# Substitutions in a minibinder against a Vibrionaceae aminopeptidase

The target is an aminopeptidase from Vibrionaceae.

Target sequence: MSLFSVIEFDKEVGRIIFAIPEFDFDTFNGMGKQLVSAMDAKVIEQQVDADLHSWLIDFEGTHLMLRAEHYSNSVWLESLSSGEALDELSFIVGLF

Starting binder sequence: SIQEQIRATEELIRQLKKLGFKNFKIVMAGGPDAPQAAINHEQAMRDLAEAEERLAYLERLAQ

Computed backbone of the complex, before any changes:
């Protein structure tokens, strides 16, 4: 019984796109923390620029970026550089 | 108490996720331990699903 599921996992770019309940700019903080907790990861830093949330998270010693854009109701997790963290992302996909 | 059981189950869930990823990495490396690691990963994921069901039940009891 999960609020979250995976729409797409692109291994080449290192990106997971999530389906999540609708959120607004002010409520993403709670939803994002639930998603990070479901991964057993930690939030390191949170930034918001215009409509884009960018959270640096730590998963088992690897830094990943969780991004959310309210206007398009989009949430995705990506590696910091293309082709990195493939094992981490692949495992995370299997949690959902 | 129910709260103690909740905390213990939450800790078990964290440990199962860590165990799952540890074995998943061994599978992906493809060495001589990969067959056993695949078994271990599958077991950890089954145990995780059971622990998550237990946590949901305990949280309902605590309401």
């Amino acid at each position: 019984m999960s609020l979250f599921s995976v729409i797409e996992f692109d291994k080449e770019v290192g990106r997971i796109i999530f389906a999540i309940p609708e959120f607004d700019f002010d409520t993403f903080n709670g939803m994002g923390k639930q998603l990070v907790s479901a991964m057993d990861a930690k939030v390191i830093e949170q930034q918001v620029d215009a409509d884009l949330h960018s959270w640096l998270i730590d998963f088992e010693g690897t830094h990943l970026m969780l991004r959310a854009e309210h206007y398009s109701n989009s949430v995705w997790l990506e590696s910091l550089s293309s082709g990195e963290a493939l094992d981490e992302l692949s495992f995370i996909v299997g949690l959902f | 108490s129910i709260q103690e059981q909740i905390r213990a189950t939450e800790e078990l869930i964290r440990q199962l996720k860590k165990l799952g990823f540890k074995n998943f990495k061994i599978v992906m490396a493809g060495g001589p331990d990969a067959p056993q690691a695949a078994i271990n990963h599958e077991q950890a994921m089954r145990d995780l699903a059971e622990a998550e069901e237990r946590l949901a039940y305990l949280e309902r009891l605590a309401q």

All structures and binding outcomes here are computed predictions, not measurements.

## 1. F21V, M28Y and L48M

In the binder's first helix, Phe21 packs against target Phe59, Glu60, Glu88 and Phe91, and Met28 against target Asp87. Leu48, in its second helix, grazes target Leu95. Calculations indicate that F21V, M28Y and L48M together strongly disfavor complex formation. No reliable bound arrangement emerges. Losing the Phe21 ring is a plausible cause, but the substitutions cannot be judged separately.

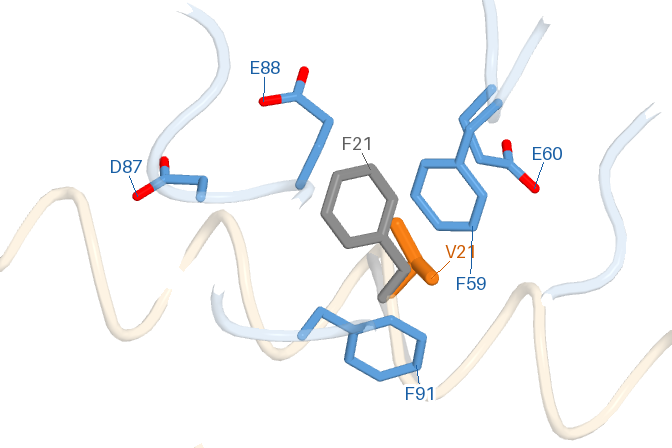
F21V overlaid on the parent's pose, with the old side chain gray, the new one orange, and target Phe59, Glu60, Asp87, Glu88 and Phe91 blue. Dashes in these pictures mark polar contacts in a single prediction; only those that persist from model to model count as bonds in the text.

## 2. K18G

Binder Lys18 forms salt bridges with target Asp40 and Glu60, both in loops. The binder bearing K18G is predicted to engage the target less tightly than the parent sequence does. Its placement is uncertain. Glycine cannot pair with either carboxylate, and its flexibility may also weaken the helix.

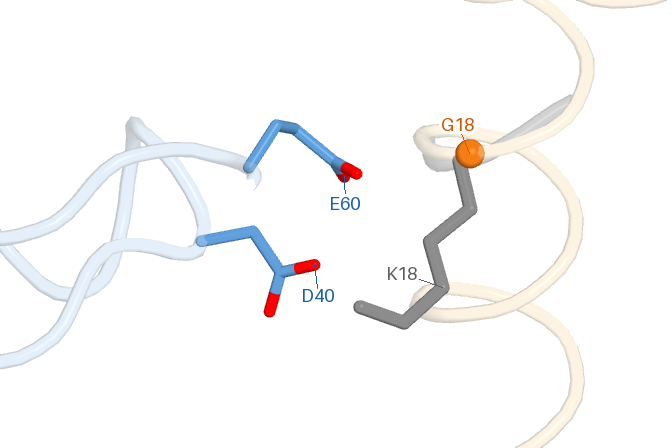
K18G beside target Asp40 and Glu60.

## 3. G20A

Binder Gly20 lightly brushes target Phe91. For G20A, the prediction is essentially no change in binding. The added methyl group packs against Phe91, while binder Met45 loses its contact with that residue, so gain and loss may cancel. Glycine is retained.

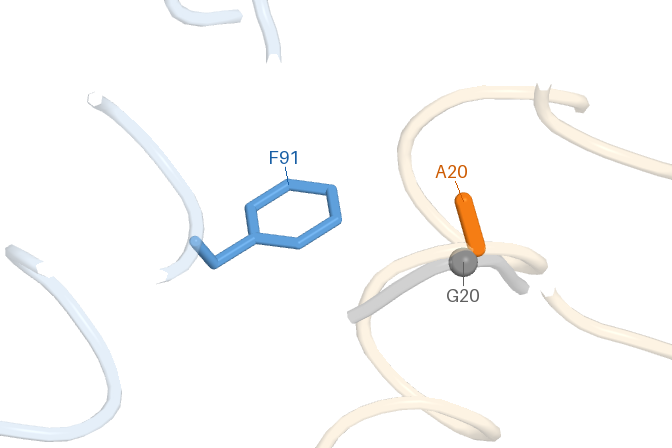
G20A beside target Phe91.

## 4. R14L, K18A and F21Y

Binder Arg14 just reaches target Asp40, Lys18 pairs with target Asp40 and Glu60, and Phe21 occupies the patch around target Phe59 and Phe91. With R14L, K18A and F21Y, predicted affinity falls far below that of the parent sequence. The variant cannot be placed reliably. Lost salt bridges and an added hydroxyl near nonpolar surface could both contribute.

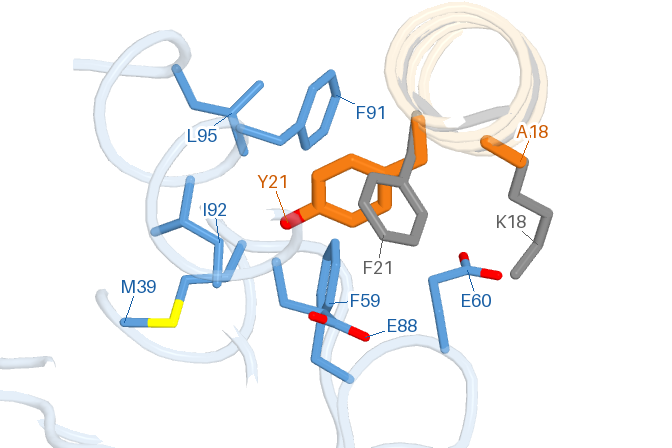
F21Y and K18A overlaid on the parent's pose, near target Phe59, Glu60, Glu88 and Phe91.

## 5. K17E

Binder Lys17 donates a hydrogen bond to the backbone of target Ala38 and rests against target Asp40. The sequence containing K17E is expected to bind much more loosely. No convincing complex results, perhaps because glutamate cannot donate that bond and brings negative charge close to Asp40.

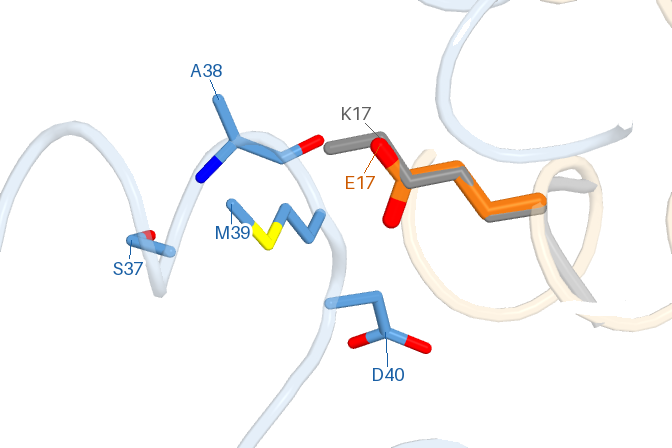
K17E overlaid on the parent's pose, near target Ser37, Ala38, Met39 and Asp40.

## 6. M28Q

Binder Met28 lies against Asp87 on a target helix. Calculations indicate that M28Q strongly favors complex formation. Gln28 touches the same residue, so the contacts alone do not explain the gain, although a polar amide may suit this acidic neighbor better than methionine does. M28Q enters the parent sequence.

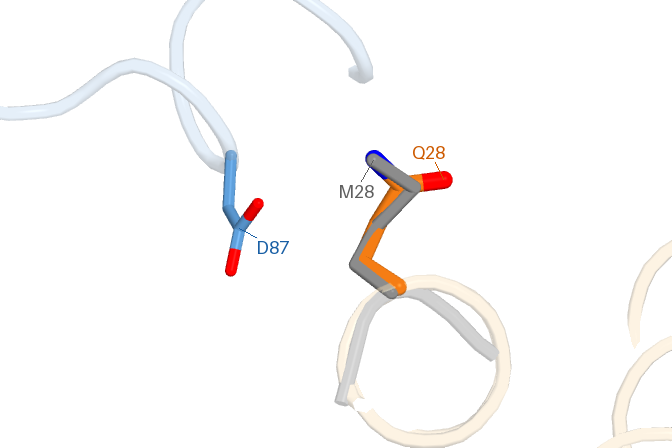
M28Q beside target Asp87.

## 7. K17R, K25Y and L48K

Binder Lys17 now hydrogen-bonds to the target backbone at Ser37 and Ala38 and still meets Asp40. Binder Lys25 and Leu48 skim target Asp87 and Leu95, respectively. The binder bearing K17R, K25Y and L48K is predicted to engage the target far less tightly than the parent sequence does. Its position is poorly defined. Arginine might fit badly, or lysine might disturb nonpolar packing at position 48, but neither effect is isolated.

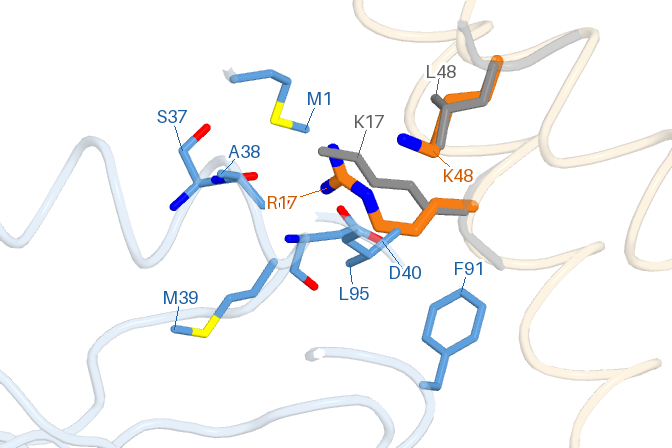
K17R and L48K overlaid on the parent's pose, near target Ser37, Ala38, Asp40 and Leu95.

## 8. Q28R

Binder Gln28 sits against target Asp87. Q28R gives a worse predicted binder. Arg28 keeps the packing and adds a salt bridge to Asp87, so the contacts do not account for the decline. The ion pair may fail to repay the cost of desolvating and immobilizing a long, charged side chain.

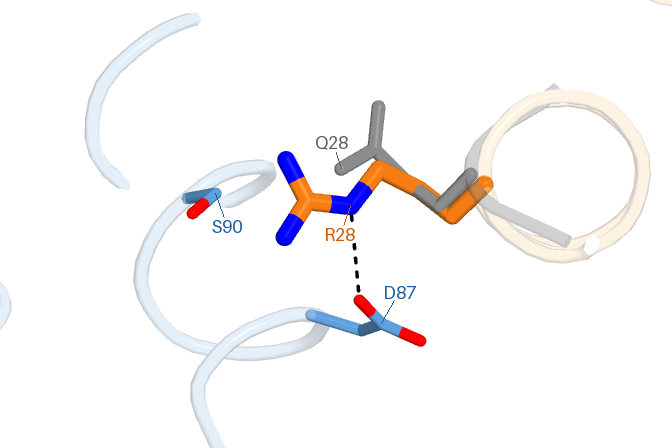
Q28R beside target Asp87 and Ser90.

## 9. H41I

His41, in the binder's second helix, makes marginal contact with target Phe91. With H41I, computed affinity drops sharply relative to the parent sequence. No dependable binding geometry is found. Branched isoleucine may fit poorly in a space suited to a flat ring.

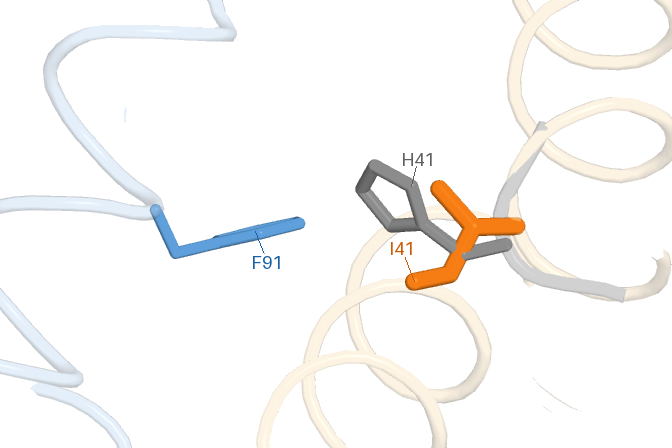
H41I beside target Phe91.

## 10. N23H, P32E and H41F

Binder Asn23, in the first helix, and Pro32, in the loop, make no consistent target contact, while His41 grazes target Phe91. The sequence containing N23H, P32E and H41F is predicted to bind more tightly. Phe41 now packs against target Phe91, whereas His23 and Glu32 find no lasting partner. Aromatic packing is an appealing explanation, but the gain belongs to the set, and all three substitutions are carried forward.

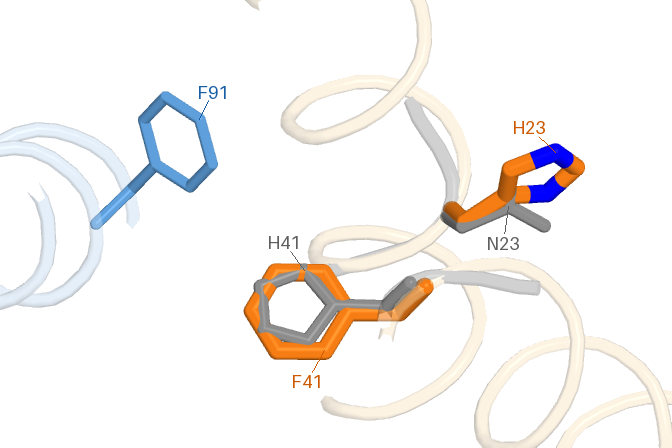
H41F and N23H, shown with target Phe91.

## 11. H23N, E32K and N40R

Binder His23, Glu32 and Asn40 all lack persistent contact with the target. Calculations indicate that H23N, E32K and N40R together strongly disfavor complex formation. The new residues make no steady contact either, leaving the loss unexplained. The shift toward positive charge could act indirectly, perhaps on the binder's own fold.

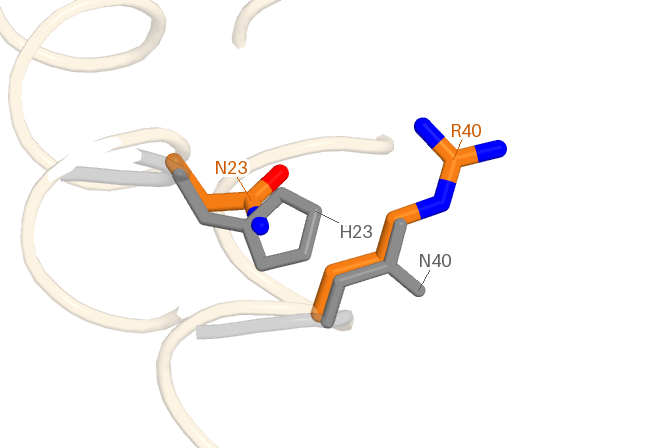
H23N and N40R, with no target residue near enough to be drawn.

## 12. F24M

Binder Phe24 lies across Asp87, Ser90 and Phe91 on a target helix. The binder bearing F24M is expected to engage the target much less tightly than the parent sequence does. The variant has no well-defined position on the target. Methionine is hydrophobic too, which suggests that the ring's breadth and rigidity matter.

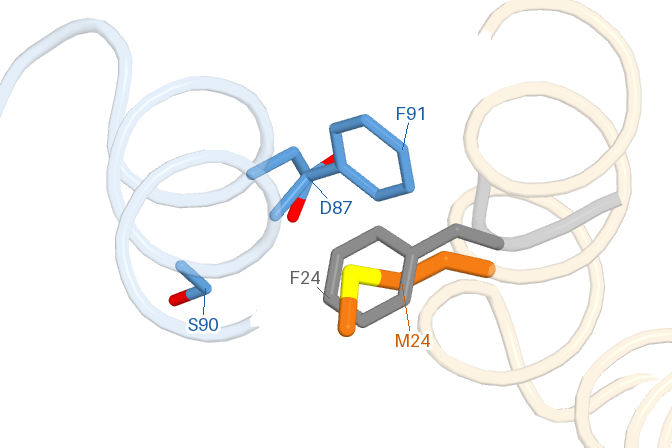
F24M beside target Asp87, Ser90 and Phe91.

## 13. F21H

Binder Phe21 nestles among target Phe59, Glu60, Glu88 and Phe91. F21H yields a far worse predicted binder. Its contacts cannot be assigned with confidence. Histidine preserves a ring but is smaller and more polar, and is probably a poor partner for the target's phenylalanines.

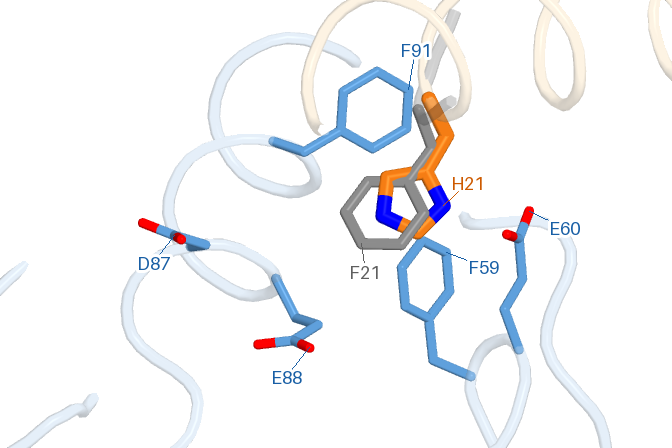
F21H beside target Phe59, Glu60, Asp87, Glu88 and Phe91.

## 14. K17I

Binder Lys17 hydrogen-bonds to the backbone of target Ala38 and leans on target Asp40. With K17I, predicted affinity rises relative to the parent sequence. Ile17 gives up the hydrogen bond but packs against target Met39, Asp40, Phe91 and Leu95. Binder Arg14 also settles against target Asp40, and binder Phe21 reaches target Asp87. Covering this largely nonpolar patch seems to be worth more than the hydrogen bond, consistent with the poor showing of the glutamate- and arginine-bearing variants at this position. K17I joins the parent sequence.

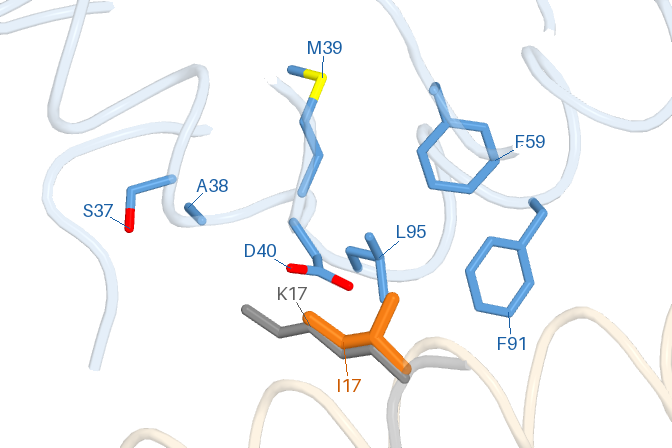
K17I beside target Ala38, Met39, Asp40, Phe91 and Leu95.

## 15. G20Q

Binder Gly20 has only a glancing contact with target Phe91. The sequence containing G20Q is predicted to bind far more loosely. Gln20 packs against Phe91, but binder Lys18 loses its salt bridge to target Glu60, and binder Phe21 and Met45 part from target Asp87 and Phe91, respectively. Since alanine is tolerated, the longer side chain probably crowds the interface and shifts its neighbors.

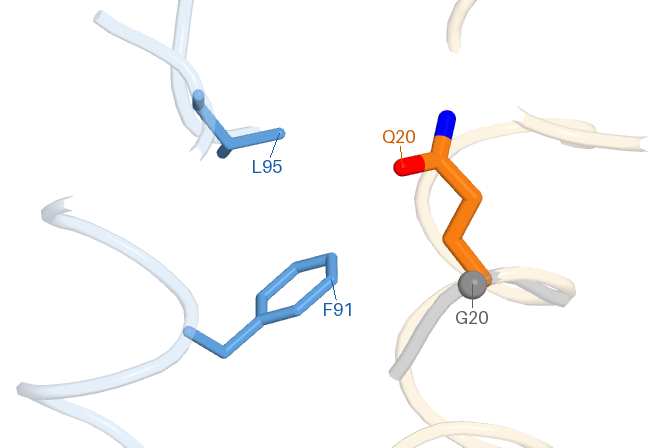
G20Q beside target Phe91 and Leu95.

## 16. K18E, F21D and L48F

Binder Lys18 pairs with target Asp40 and Glu60, Phe21 fills the patch around target Phe59 and Phe91, and Leu48 skims target Leu95. Calculations indicate that K18E, F21D and L48F together strongly disfavor complex formation. No credible bound structure emerges. Repulsion from the acidic target surface and loss of the Phe21 ring are likely contributors, though each substitution's share is unknown.

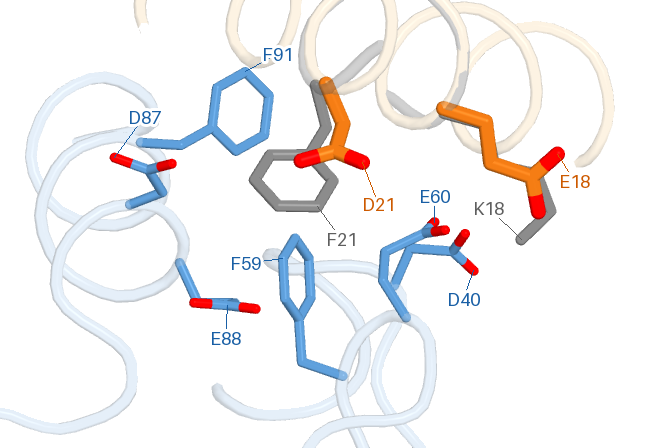
F21D and K18E overlaid on the parent's pose, near target Asp40, Phe59, Glu60 and Phe91.

## What the target wants from a binder

The best design is variant 14, which carries K17I, N23H, M28Q, P32E and H41F. Its interface is modelled with confidence, and it is predicted to bind far better than the starting sequence.

Final binder sequence: SIQEQIRATEELIRQLIKLGFKHFKIVQAGGEDAPQAAINFEQAMRDLAEAEERLAYLERLAQ

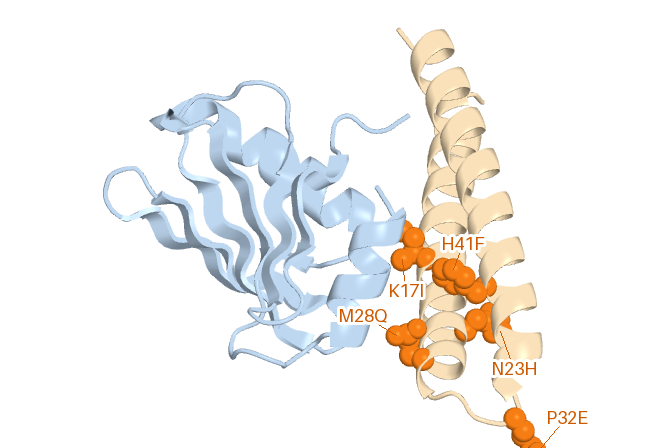
The final complex, with the target pale blue, the binder pale orange, and side chains that differ from the start as orange spheres.

The predictions favor a hydrophobic cluster around target Phe91. The binder's first helix supplies phenylalanines at positions 21 and 24, along with a nonpolar Ile17 that also covers target Met39 and Leu95. Its second helix adds Met45 and Phe41, although the evidence for Phe41 comes from a combined substitution.

At the acidic rim, the predictions favor polar partners on the binder: a positive Lys18 for target Asp40 and Glu60, Arg14 alongside Asp40, and a neutral Gln28, rather than methionine or arginine, against target Asp87. Binder position 20 is best kept small.

They disfavor replacing Phe21 or Phe24, removing Lys18, placing negative charge near target Asp40, and putting isoleucine at binder position 41. An added contact does not ensure better predicted binding, and substitutions away from the interface can still be costly.